# Substitutions in a minibinder against a kinesin light chain

## Sequences and binding site

The target is a kinesin light chain from leotiomyceta, possibly a single domain of the protein: MNNLAATLWNQGRWDDAEKLEVQVIETRKTKLGVDHPDTLMSMNNLAFTWKGSGKGTKAVRLIEECVRIRKRVLRIGHPHYISSYKALKIWKAKQEDIVVSSVHRQT

The starting design is a minibinder of 67 residues: MSRIQKVFLEAEKEFRKTKTLEEVFKLKDFYVDKLNSLEGDDKRDLYMYLGIVHQAFERRYDALDNQ

Co-folded model of the target and the binder:
């Protein structure tokens, strides 16, 4: 399943890849629960896809939810929590730069 | 094939070869840094493949940690 989204992506089927990731999340929420590691992994992956697709607000909201749940169910030093937390902080810092000023968009 | 896609395919192969948690961490940091160092117009590909690299890391970490 995980490589299926990459396969669709490599075929130029970006919308289909996104739809698949959404469906995977919904299925895993139903079968495994929202707190399950596989569900959280799917949320993290979709957040990255949305970030790259120009859906930064959605991406931040989704990875924030993932981070919040991981903080609750994993130890604070757990690598999965740290990984998603770092992405969140980087993405929020860039989002704030856009709002506050600027043409700091790097070129 | 883009430089980003080439880096990801290499990373996927290397994750399968890892045998220790230390190797998995080093591999994740290496390929995340390598992908982030690539300049280009292809932010869609960059972030999608970053997400897949993180997913591969999490799976391999869990597989080895549960041994």

Every structure, contact and binding outcome described here comes from computational prediction, and none has been measured.

The site is mostly helical, and the binder lays its helix 3 across it. Near one end, binder R44, D45 and M48 meet target W9. In the middle, binder Y47, L50 and H54 surround target F48. Farther along, binder F57, E58, Y61 and D62 face the target loop carrying P79 and H80, which F25 also reaches from binder helix 2.

Each variant is compared with the parent sequence, meaning the best design up to that point. Substitutions always refer to the binder, and target residues are labelled as such.

## Helix 3 and the target surface around H80 and F48

E58I lowers predicted affinity sharply. In the parent sequence, this helix 3 glutamate forms a salt bridge with target R70 and rests against target H80. Isoleucine has no charge to pair with the arginine, which may explain why the variant cannot be placed reliably on the target.

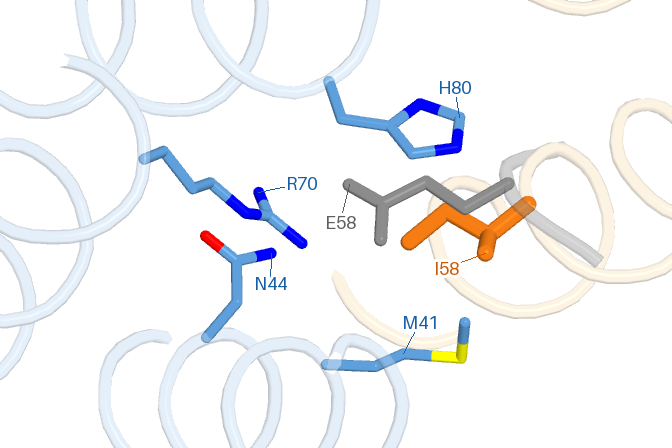
E58I, with the variant laid onto the parent pose, showing the old side chain in gray, the new one in orange and target M41, N44, R70 and H80 in blue. Only one of the repeated predictions is pictured each time, with dashes for its possible hydrogen bonds; the text goes by what most predictions agree on, which may be fewer bonds.

With D62N, predicted binding is reduced. The aspartate, one turn beyond binder E58, both hydrogen-bonds to target H80 and lies against it, whereas asparagine keeps only the hydrogen bond. The two side chains are almost the same size, so the negative charge may be what suits this position.

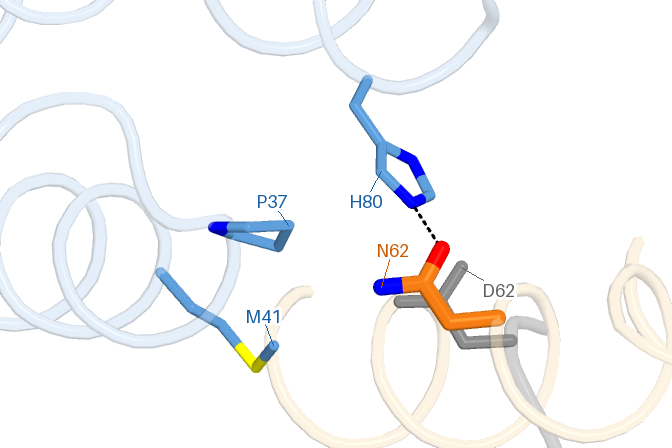
D62N beside target P37, M41 and H80.

F25I/H54F comes out far behind in the prediction. On helix 2, isoleucine only grazes target P79, against which the phenylalanine packs. On helix 3, F54 still meets target F48 and S83 but cannot make the histidine's hydrogen bond to the serine. The bond from binder Y49 to target N10 also disappears. Leaving the serine without its polar partner is a plausible cost, although neither substitution is tested alone.

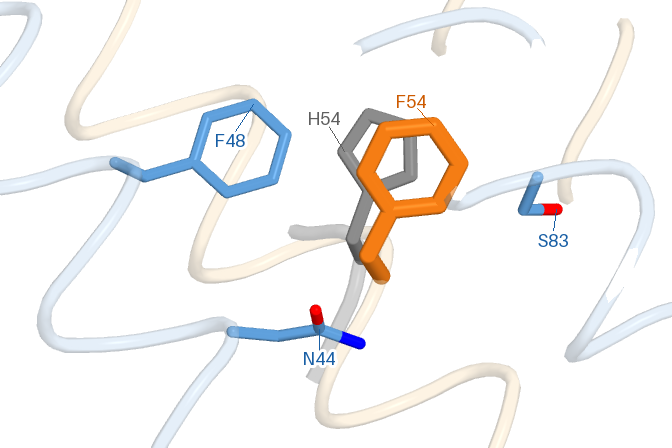
H54F with target N44, F48 and S83.

Y49S/G51W is predicted to be strongly deleterious. In the parent sequence, Y49 hydrogen-bonds to target N10, while G51, in the middle of helix 3, lightly brushes target N45 and F48. The variant has no well-defined binding mode. A tryptophan in place of glycine may hold the helix away from the target, but its effect cannot be separated from that of the serine.

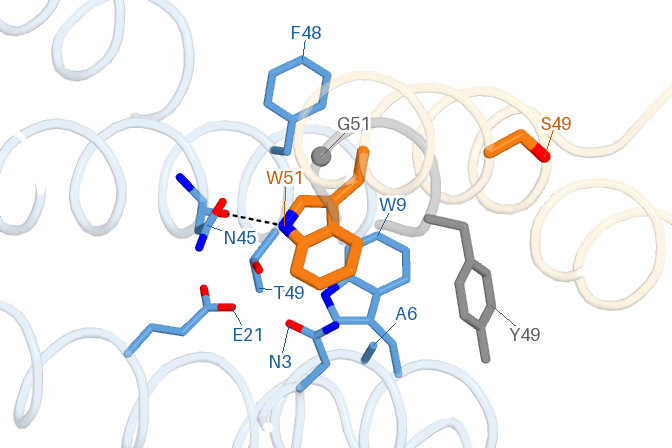
G51W and Y49S among target N3, A6, W9, E21, N45, F48 and T49.

Predicted affinity is much lower for H54Y/R59M. Tyrosine contacts target F48 and S83 without the histidine's hydrogen bond, and methionine takes over the arginine's packing against target M41. Binder E58 now bonds to target S83, while binder Y61 and D62 lose their packing with target H80. Both larger rings tried at position 54 thus accompany large predicted losses. This suggests that histidine fits better, though each ring comes with a second substitution.

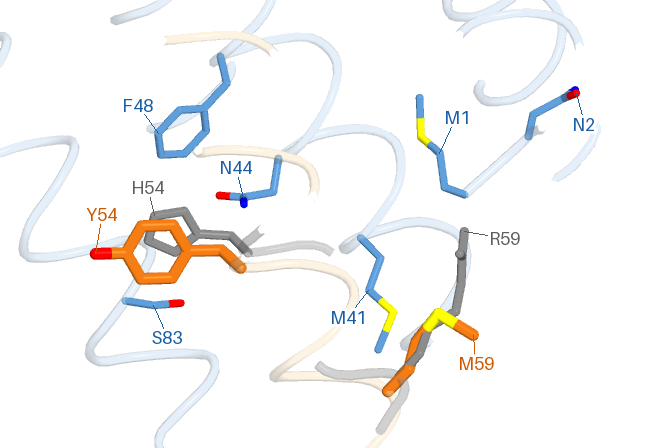
H54Y and R59M with target M1, N2, M41, N44, F48 and S83.

D62E greatly reduces predicted binding. The charge is preserved, yet the aspartate's hydrogen bond and packing with target H80 give way to a complex too uncertain to interpret. Taken with D62N, this suggests that the position needs a carboxylate on a short side chain, since one extra methylene changes both reach and flexibility.

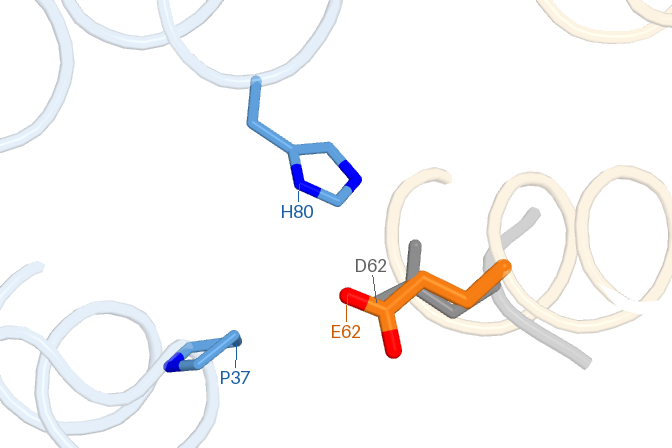
D62E next to target P37 and H80.

For Y49H/D62L, predicted affinity decreases steeply. The original residues hydrogen-bond to target N10 and H80, respectively, and no dependable arrangement emerges for their replacements. Leucine cannot hydrogen-bond through its side chain, which fits the sensitivity of position 62, but a contribution from Y49H cannot be excluded.

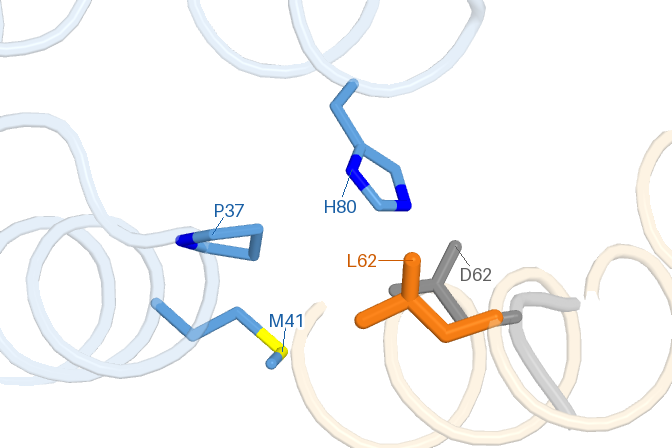
D62L with target P37, M41 and H80.

## Along helix 3, from target W14 to R70

R44K comes out behind in the prediction. Near the start of helix 3, the arginine lies against target W9, W14 and G52, and its backbone hydrogen-bonds to that of the glycine. Lysine holds no consistent contact. Binder Y47 also loses target F48 and G52, and binder Y49 loses its bond to target N10, which binder L9 now touches. Positive charge alone appears insufficient, perhaps because the flat guanidinium group suits tryptophan rings better than a compact amine does.

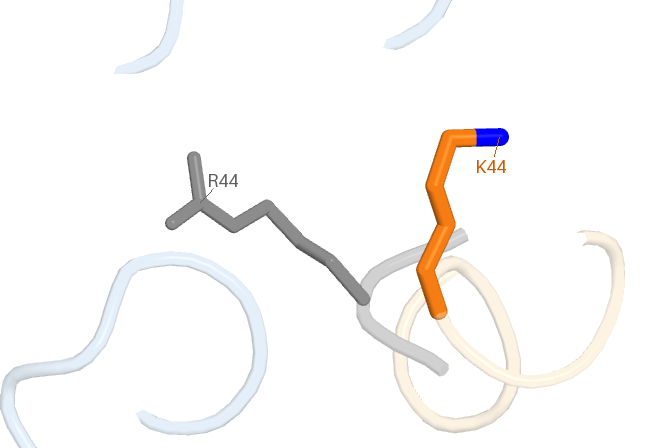
R44K, with the parent binder laid onto the new pose and no target residue near enough to draw.

Predicted binding is greatly reduced by E58S. Serine is polar but short and neutral, so it cannot reproduce the salt bridge to target R70, and the binder's placement becomes uncertain. The similar results for serine and isoleucine point to the loss of glutamate as the likely cause.

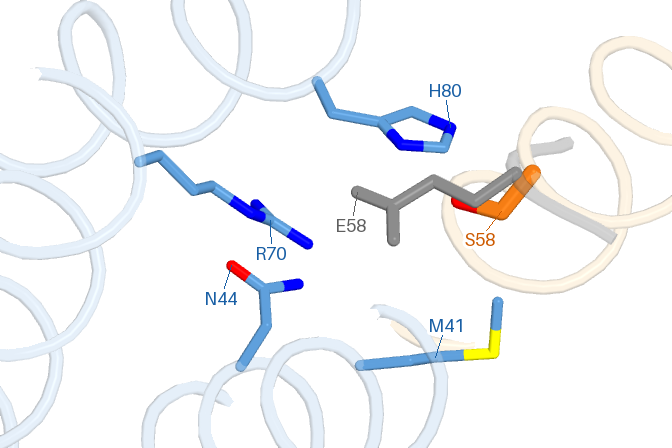
E58S with target M41, N44, R70 and H80.

R59P/D62I has a far lower predicted affinity than the parent sequence. It replaces residues that contact target M41 and H80, and yields no trustworthy model of the complex. Proline tends to disrupt a helix, and isoleucine removes the carboxylate at position 62. Either could account for the result.

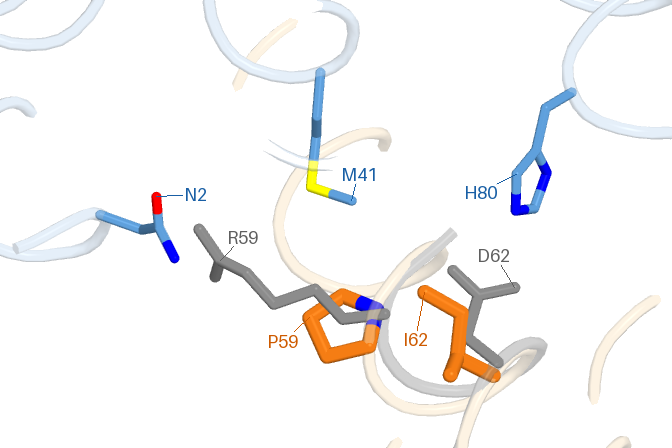
D62I and R59P, with the variant laid onto the parent pose, near target N2, M41 and H80.

The prediction puts Q55R/E58D far behind. In the parent sequence, Q55 leans on target M41 and E58 pairs with target R70, but the variant's contacts cannot be assigned with confidence. Aspartate may be too short for the salt bridge, or arginine may add unwelcome bulk and charge beside the methionine. The variant does not distinguish these explanations.

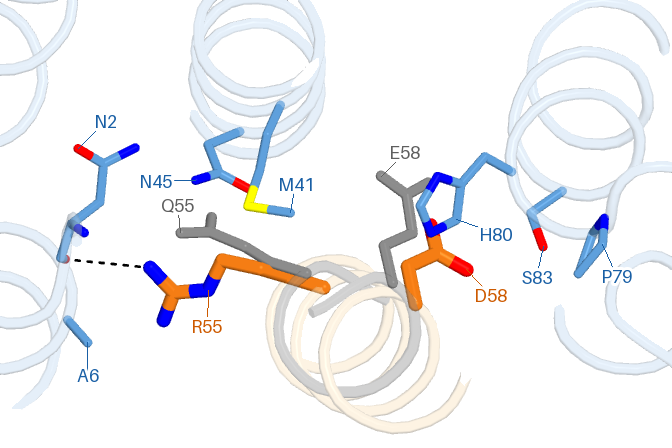
Q55R and E58D among target N2, A6, M41, N45, P79, H80 and S83.

G51Y is predicted to be highly deleterious. Glycine makes only glancing contact with target N45 and F48, and with tyrosine in its place the binder has no reliable position. This single substitution shows that an aromatic ring here is enough to cause a large predicted loss, supporting the crowding proposed for G51W. A position with little contact does not necessarily have room to spare.

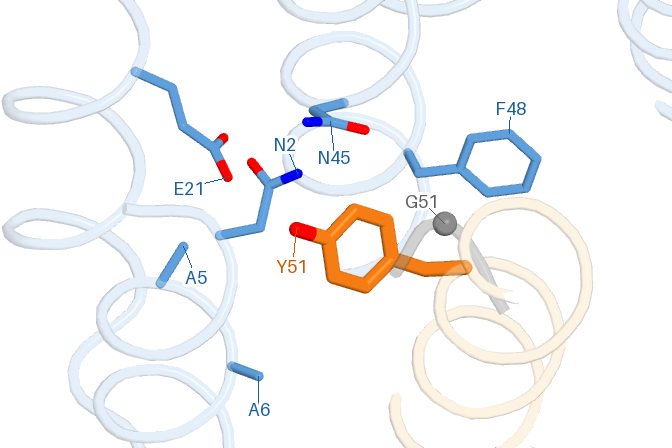
G51Y with target N2, A5, A6, E21, N45 and F48.

Predicted affinity decreases greatly with R44Y/R59N. The two arginines sit toward opposite ends of the contact face, one by target W9, W14 and G52 and the other by target M41. The modelled complex is too uncertain to show what replaces those contacts. The result agrees with a preference for arginine at position 44, though R59N may share responsibility.

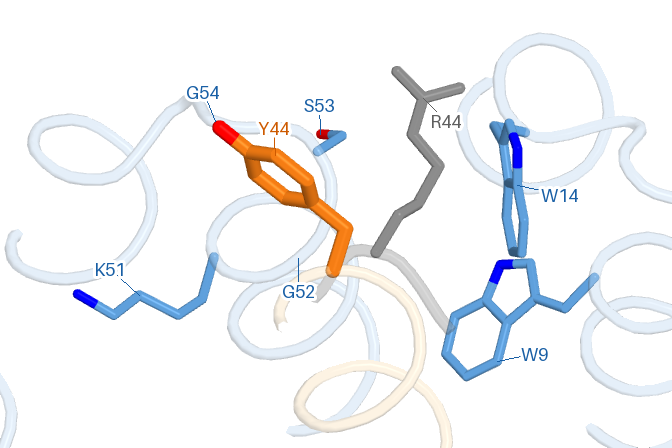
R44Y with target W9, W14, K51, G52, S53 and G54.

R44E lowers predicted affinity. Glutamate loses the contacts with both target tryptophans and scarcely reaches target G52. Binder Y47 again parts from target F48, and binder Y49 from target N10. Because lysine also falls behind, charge reversal is unlikely to be the whole explanation, and arginine's length and shape probably matter too.

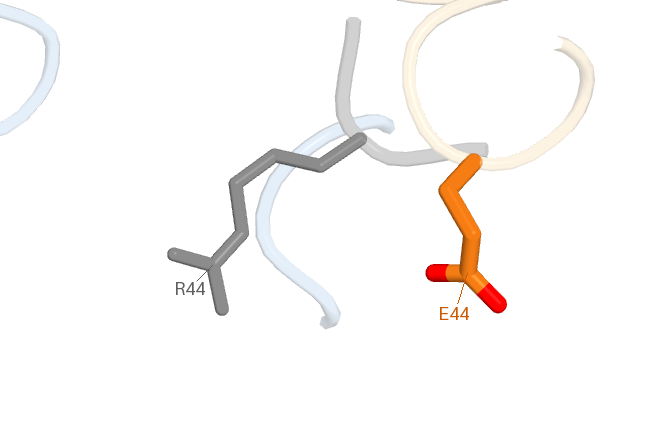
R44E, with the parent binder superimposed on the new pose and no target residue within drawing range.

For R44Q, predicted binding is reduced. Glutamine sits against target G52 and S53 but lacks the tryptophan contacts and the backbone hydrogen bond. As with lysine and glutamate, binder Y47 no longer packs against target F48. The recurring loss suggests that arginine helps to seat the next turn of the helix. The starting design remains the parent sequence.

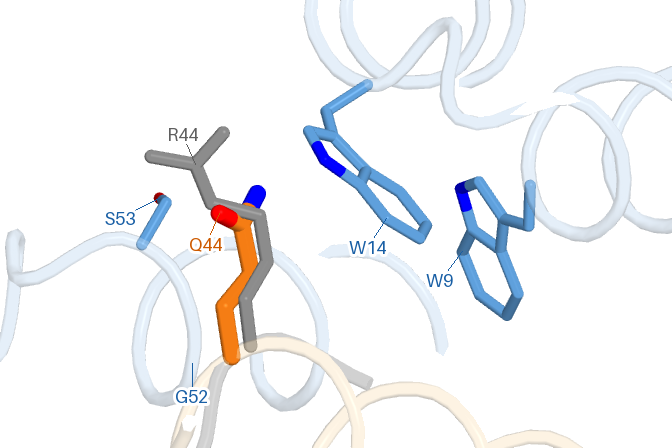
R44Q beside target W9, W14, G52 and S53.

## The target surfaces around W9 and P79

Y49G increases predicted affinity and is carried forward. The tyrosine's hydrogen bond to target N10 is gone, and glycine makes no persistent contact of its own. Instead, Q5 on binder helix 1 comes to rest against target N10. Removing the bulky ring from helix 3 may let helix 1 approach, outweighing both the lost bond and glycine's low helix propensity. The earlier serine and histidine at this position came with substitutions at the sensitive positions 51 and 62, so those results do not establish a need for tyrosine.

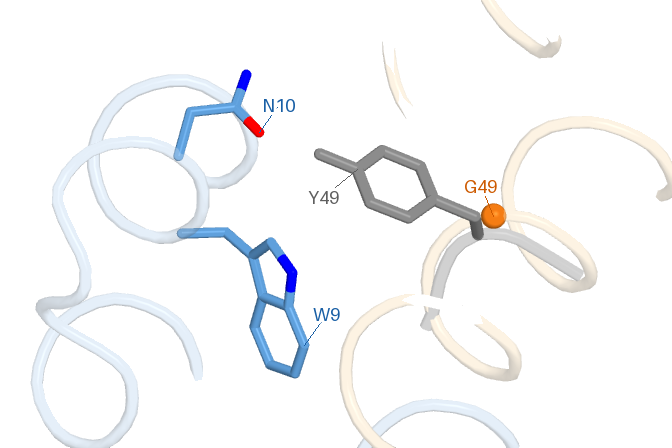
Y49G with target W9 and N10.

F25I/K43Q comes out ahead in the prediction, and both substitutions join Y49G in the parent sequence. Isoleucine maintains the packing against target P79, while Q43 on helix 3, like the lysine before it, only skims target G52. Binder F57 gains contact with target H80. These small changes do not clearly explain the gain or assign it to either substitution. The tolerance of I25 here makes H54F the likelier liability in F25I/H54F, although the backgrounds differ.

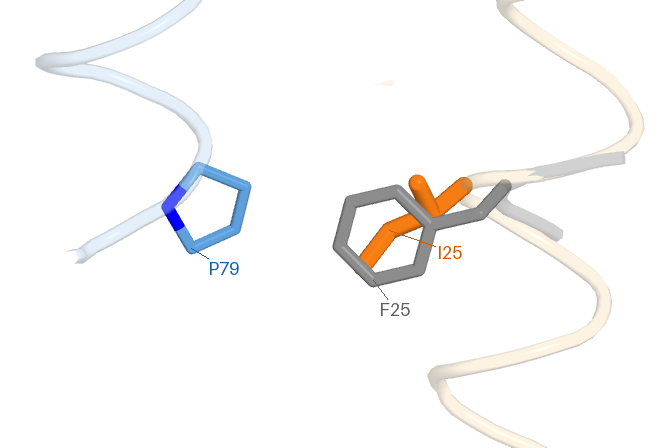
F25I next to target P79.

With I52F, predicted binding is improved, and the substitution is kept. This helix 3 isoleucine hardly reaches target A6 and N45, whereas phenylalanine packs against both and against target A5 and W9. Helix 1 also engages further: binder I4 and Q5 contact target W9, and Q5 hydrogen-bonds to its backbone. The ring probably fills a largely nonpolar space beside the small alanines. Adjacent positions 51 and 52 therefore respond in opposite ways to an aromatic ring, plausibly because successive side chains point in different directions around a helix.

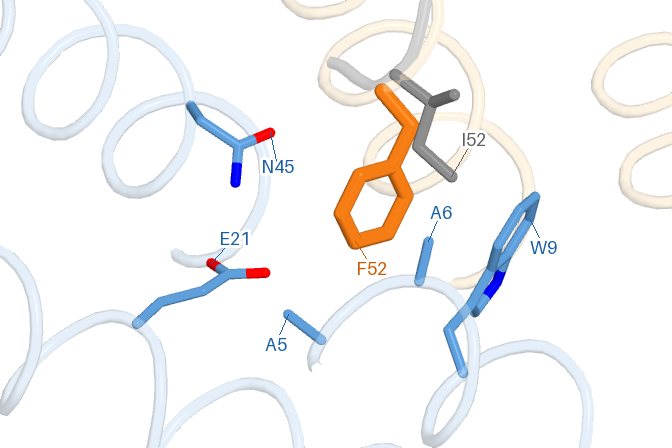
I52F among target A5, A6, W9, E21 and N45.

## The complete interface

The highest-ranked design carries F25I/K43Q/Y49G/I52F: MSRIQKVFLEAEKEFRKTKTLEEVIKLKDFYVDKLNSLEGDDQRDLYMGLGFVHQAFERRYDALDNQ

Its predicted affinity is much higher than that of the starting design, and its interface is modelled with confidence. Helix 3 remains the main contact surface, with R44 now forming salt bridges to target D15 and E18, and Y61 hydrogen-bonding to target R75. On helix 1, F8 lies against target A6 and W9, and E12 bonds to target N3. One possible strain is that binder R59 sits near the like charge of target R28.

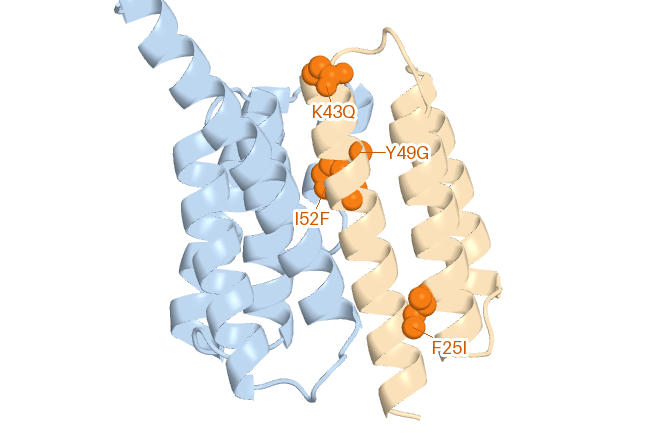
The whole final complex, with the target in pale blue, the binder in pale orange and side chains that differ from the start as orange spheres.

## What the target wants from a binder

The predictions favor a helix held by specific charged residues at both ends of its contact face. Beside target W14, binder position 44 prefers arginine to lysine, glutamine or glutamate. At the other end, position 58 favors a glutamate that pairs with target R70, and position 62 an aspartate that bonds to target H80. Even conservative substitutions at 44 and 62 reduce predicted binding.

Between these anchors, the predictions favor glycine at 51, facing target N45 and F48, and phenylalanine at 52, against target A5, A6 and W9. Glycine is preferred to tyrosine at 49, apparently because it admits helix 1. Paired substitutions give more tentative support for a hydrogen-bonding histidine at 54, and for isoleucine at 25 together with glutamine at 43.

The changes to avoid, according to the predictions, are aromatic bulk at 51, altered charge or reach at 44, 58 and 62, and, with less certainty, larger rings at 54 or proline within helix 3.